Redesigning a minibinder against a putative oxidoreductase

The target, a putative oxidoreductase from Actinomycetota: MDLDLTDKRVLVTGGSKGIGRSMAQTLLTEGAKVAICARDADGLAAAAGELSASGEVHHRPTDMAVEGEPSALVEWAADQLGGLDIVVSNVSAMAGTDWTASVNVDLVRTDELLRAALGRMGDHEGANIVCIGSRAANTGAPRIPAYAAVKAATVSMVKSLALEVARRGIRVNVVSPGDIIFPGGTWDKAREEGGKLWESTVKQNPFRRLGTPEEVANVVAFLVSDRASFVTGANYLVDGGATTGLQI

The starting 66-residue minibinder: GDDDDADFLFFIMFAAQYGPDPKSLLQQLRDVLDDDDDDDISDDVREMMREAIRLIEENDDDDDRR

The binder's first helix lies between the target's loops around M94, R143 and D179 and its helices bearing W187 and L197. The binder's third helix runs past K189, E193 and K196. Residues numbered above 66 belong to the target, and lower numbers to the binder unless stated otherwise. All structures and binding effects here are computed, not measured. Each variant is built on the working design, the best so far, and compared with it.

The predicted effect of D7F on binding is neutral. In the first helix, D7 gives up a salt bridge with R135, and the phenyl ring packs against R135, A136, T139 and A141. The two kinds of contact seem to be worth about the same here, and the starting design stays.

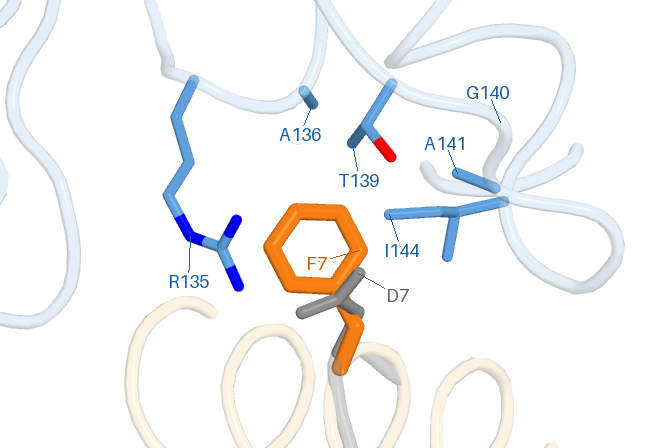
D7F near the target's R135, A136, T139 and A141, with the old side chain gray, the new one orange and target residues blue. The close-ups each come from a single predicted structure, whose polar contacts are dashed; a bond that most other predictions lack is treated as absent in the text.

Against the target, F10Q with N59H makes for an essentially unchanged binder in the prediction. F10 packs on D179, I180 and W187, whereas glutamine keeps only D179. In the third helix, histidine retains T186 but loses the asparagine's hydrogen bond to K189. Neither mutation is kept.

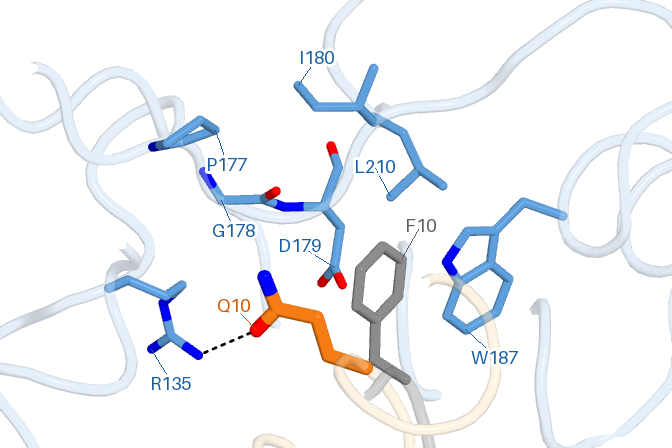
F10Q with the target's D179, I180 and W187.

Carrying M13T, the binder forms a weaker predicted interaction than the working design does. M13 packs on T186, W187 and L197, and its backbone hydrogen-bonds to T186. With threonine the binder shifts pose, and this residue meets W187 and T201 instead. A short, polar side chain probably fills the spot poorly, so methionine stays.

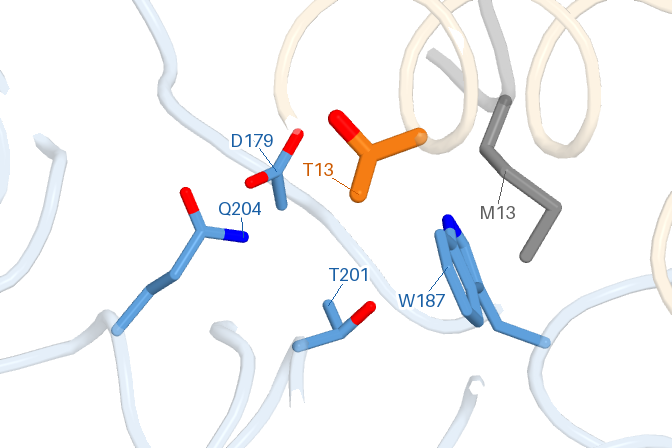
M13T near the target's W187 and T201, with the old binder laid onto the new pose.

The predicted consequence of A6L with F10Q is strengthened binding. A6 only grazes Q204, while leucine reaches far enough to pack on both S200 and Q204. Q10 now hydrogen-bonds to T201 and Q204, using polar partners that a phenyl ring cannot, and D7 also bonds to Q204. Neither mutation is tested alone, so the credit belongs to the pair, which enters the working design.

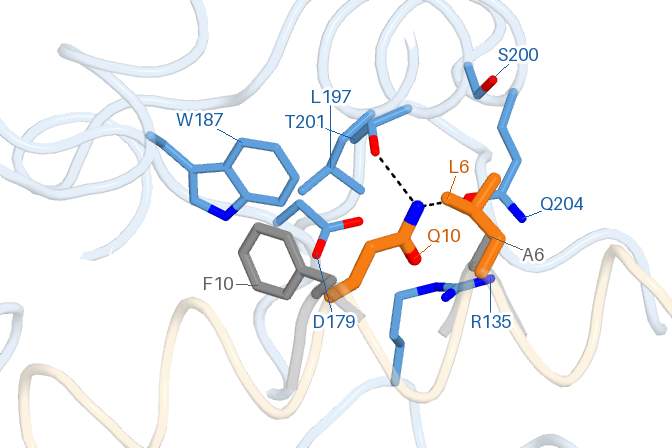
A6L and F10Q with the target's W187, S200, T201 and Q204.

Predicted binding with F14M and Q28N holds. The flexible methionine trades F14's contact with M94 for D179 and I180, apparently an even exchange. In the second helix, Q28 only brushes T97 and R143, and the shorter asparagine makes no lasting contact. Neither is adopted.

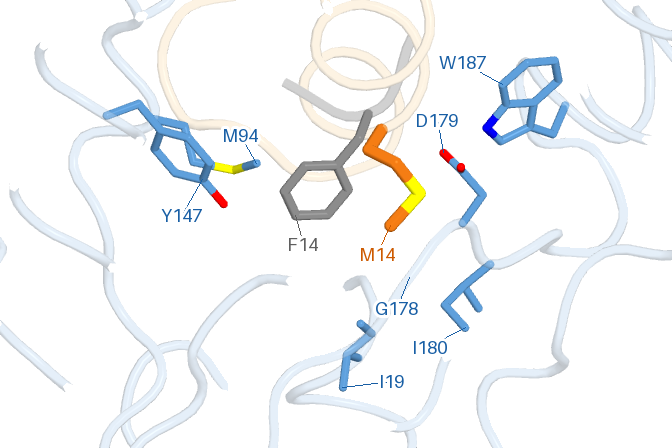
F14M among the target's M94, D179 and I180.

Relative to the working design, E47K with R54K makes the modelled interaction neither stronger nor weaker. Reversing the charge at 47 removes a salt bridge with K196, while K54 preserves the arginine's bridge to E193. The lost bridge may contribute little, and the working design stands.

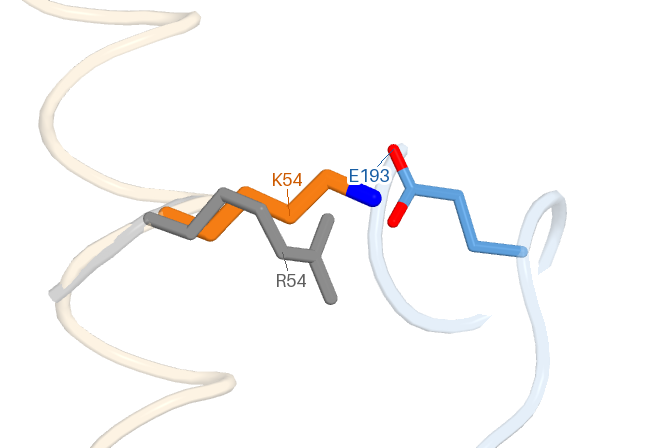
R54K beside the target's E193.

The predicted effect of F11L on binding is detrimental. F11 spans M94, G96, I144 and Y147, but leucine reaches only the last two, and Q17 loses a hydrogen bond to T186. This largely nonpolar pocket appears to need the ring's full reach, so F11 stays.

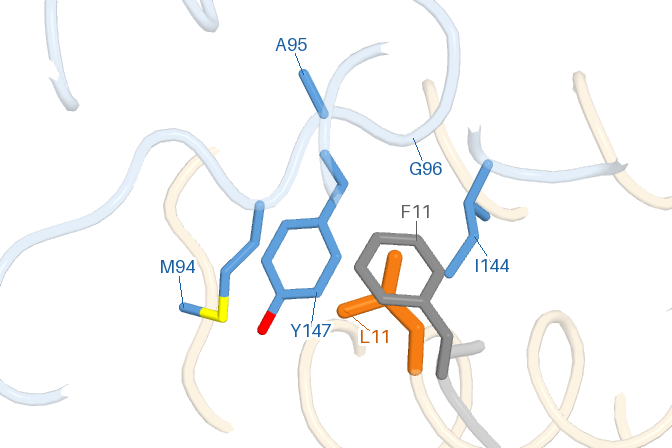
F11L among the target's M94, G96, I144 and Y147.

L6I with Y18F makes for a binder of unchanged predicted strength. Isoleucine, branched nearer the backbone, has only a glancing contact with S200 and Q204. In the loop after the first helix, F18 packs on the target's K17, G18 and F182 just as tyrosine does, suggesting the hydroxyl is dispensable. Neither is retained.

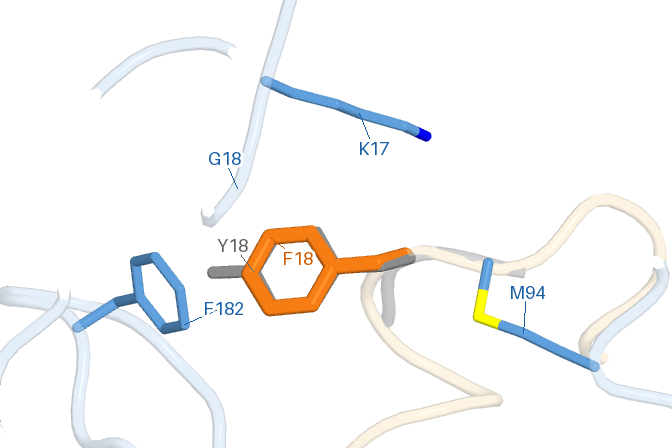
Y18F against the target's K17, G18 and F182.

Carrying Q10D and F11Y, the binder is predicted to interact far more weakly than the working design. D10 keeps the hydrogen bond to T201, loses the one to Q204 and brings a negative charge close to D179. Y11 hydrogen-bonds to the backbone of M94 and G96 but stops packing on M94. Charge repulsion, a poorly accommodated hydroxyl or both could be responsible, and both mutations are dropped.

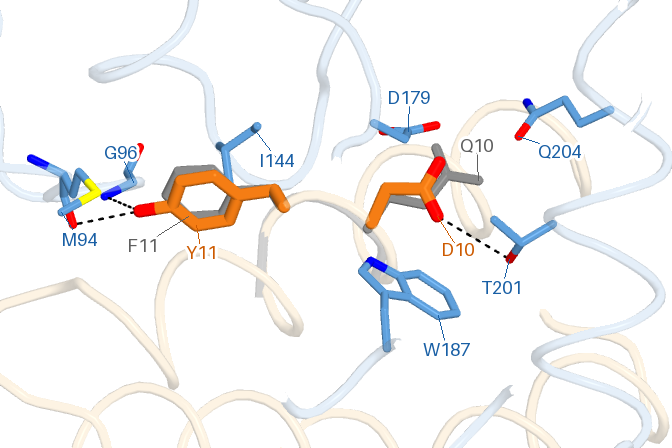
Q10D and F11Y with the target's M94, G96, D179, T201 and Q204.

The computed consequence of L6Y with L55F is weakened binding. Y6 keeps Q204 but loses S200, and the hydrogen bonds from D7 to Q204 and Q10 to T201 disappear. In the third helix, F55 adds E193 and L197 to the leucine's contacts with K189 and A190. The bulky tyrosine may disturb its neighbors, though this pair cannot establish that. Both leucines stay.

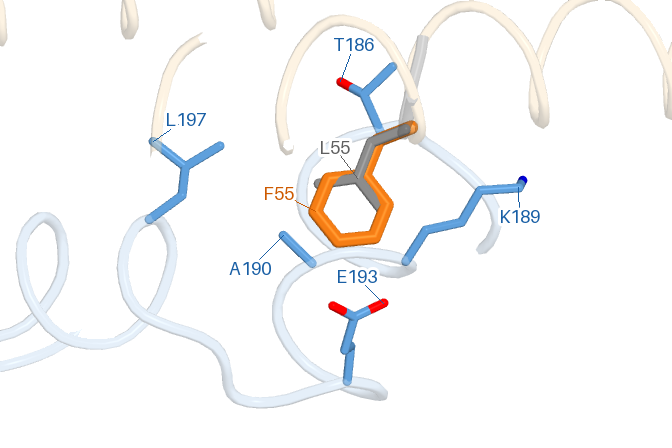
L55F against the target's K189, A190, E193 and L197.

Predicted binding with A52Y and I56Q worsens sharply. In the third helix, A52 lightly touches L197 and I56 lightly touches T186. The variant cannot be placed on the target with any confidence, so there are no new contacts to interpret. A much larger residue at 52 or a polar one at 56 might upset the binder's own packing. The pair is discarded.

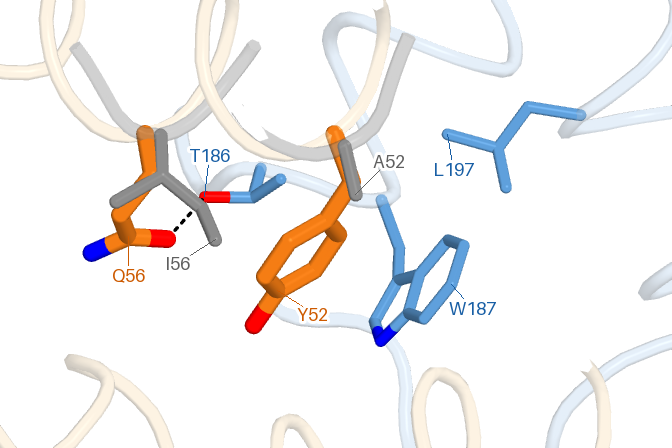
A52Y and I56Q with the target's T186, W187 and L197.

Relative to the working design, N59H alone leaves the predicted interaction about the same. Histidine still packs on T186 and K189, but gives up G185 and the hydrogen bond to K189. That bond seems expendable, and the mutation is not taken up.

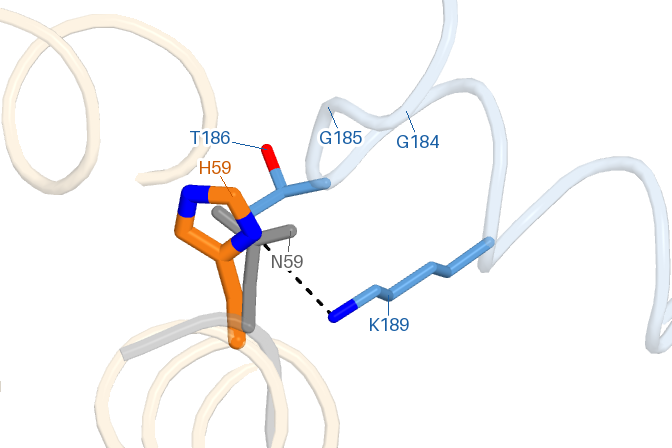
N59H beside the target's G185, T186 and K189.

The computed effect of M13I on binding is neutral. Isoleucine keeps the packing on T186, W187 and L197, though the backbone hydrogen bond goes. Since threonine is also branched at the beta carbon, its poorer showing probably reflects less nonpolar bulk rather than branching. M13 remains.

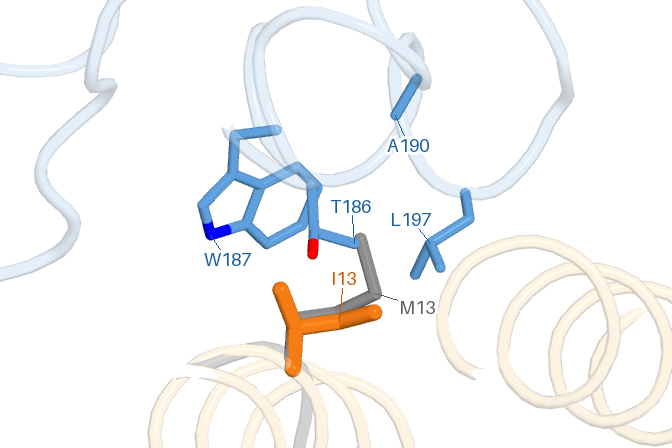
M13I against the target's T186, W187 and L197.

Against the target, F14D with N59H makes for a better predicted binder. F14 packs only on M94, whereas aspartate hydrogen-bonds to W187 and the backbone of I180, and Q17 gains bonds to the backbone of both. H59 packs where asparagine did, without its hydrogen bond. Because N59H alone is neutral, F14D probably drives the gain, its new bonds outweighing the like charge of nearby D179. Both mutations join the working design.

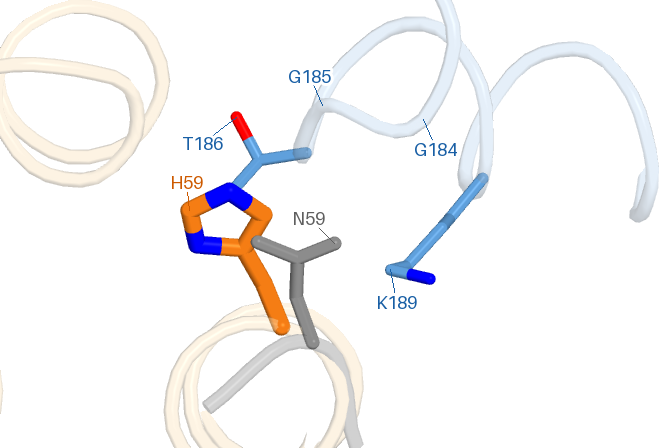
N59H with the target's G185, T186 and K189.

Carrying D40E, the binder forms a predicted interaction that matches that of the working design. Neither acid at this loop position makes a steady contact with the target, so the extra methylene has little to offer. D40 stays.

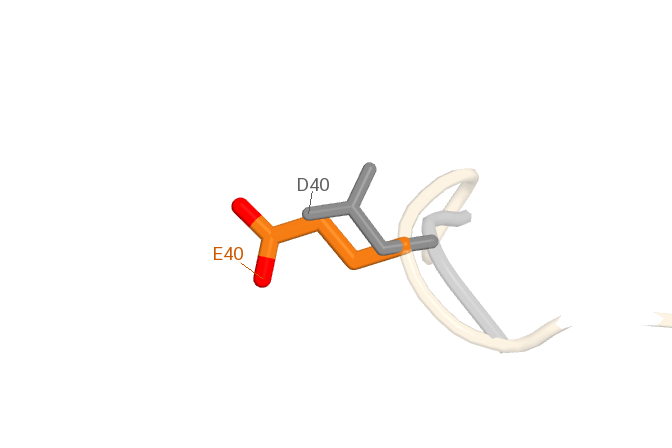
D40E, with no target residue close enough to be drawn.

The predicted consequence of D7F, now on the updated working design, is strengthened binding. The salt bridge with R135 again gives way to packing on R135, A136, T139 and A141, this time with I144 as well. The intervening mutations may seat the ring better, although one added contact hardly explains the difference from its earlier neutral result. D7F is carried forward.

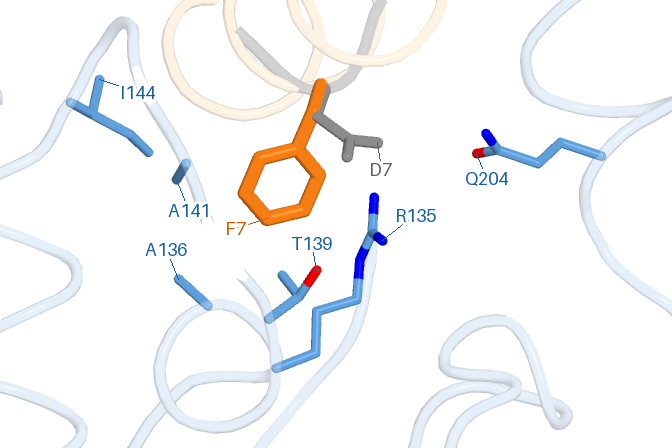
D7F against the target's R135, A136, T139, A141 and I144.

Predicted binding with L55F holds. The ring adds E193 to the leucine's contacts with K189 and A190, while H59 loses its packing on K189. This tolerance points toward L6Y as the trouble in the earlier pair, although the background has since changed. L55 stays.

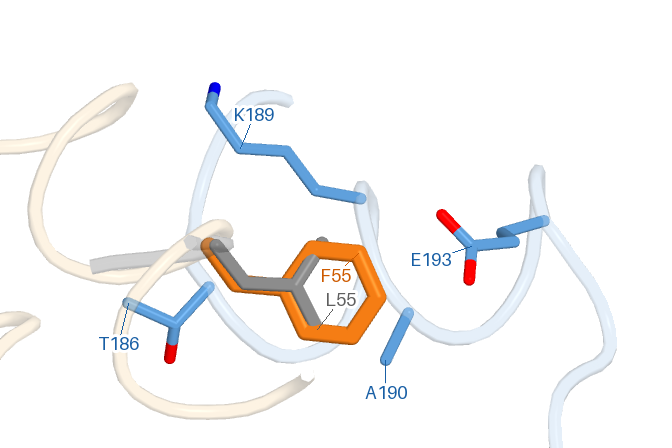
L55F beside the target's K189, A190 and E193.

The best design carries A6L, D7F, F10Q, F14D and N59H. It has a confidently modelled interface and is predicted to bind far better than the starting design.

Its sequence: GDDDDLFFLQFIMDAAQYGPDPKSLLQQLRDVLDDDDDDDISDDVREMMREAIRLIEEHDDDDDRR

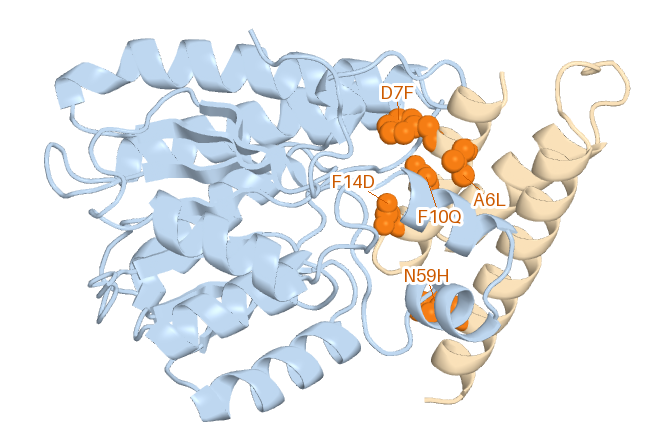
The final complex, with the target pale blue, the binder pale orange and side chains that differ from the start as orange spheres.

The predictions favor a first helix that combines nonpolar packing with well-placed hydrogen bonds. They favor phenylalanine at 11 against M94, G96, I144 and Y147, methionine or isoleucine at 13 against W187 and L197, and, with the other mutations present, phenylalanine at 7 beside R135 and A141. Leucine at 6 works together with glutamine at 10, which bonds to R135, T201 and Q204 in the final model. Aspartate at 14, supported by Q17, engages W187 and the I180 backbone. The third helix supplies complementary charges to K189, E193 and K196 and tolerates modest changes at 47, 54, 55 and 59.

The predictions argue against shrinking the side chains at 11 and 13 to leucine and threonine, respectively, and against the pairs Q10D with F11Y, L6Y with L55F, and A52Y with I56Q. They also favor revisiting a neutral mutation once its neighbors have changed.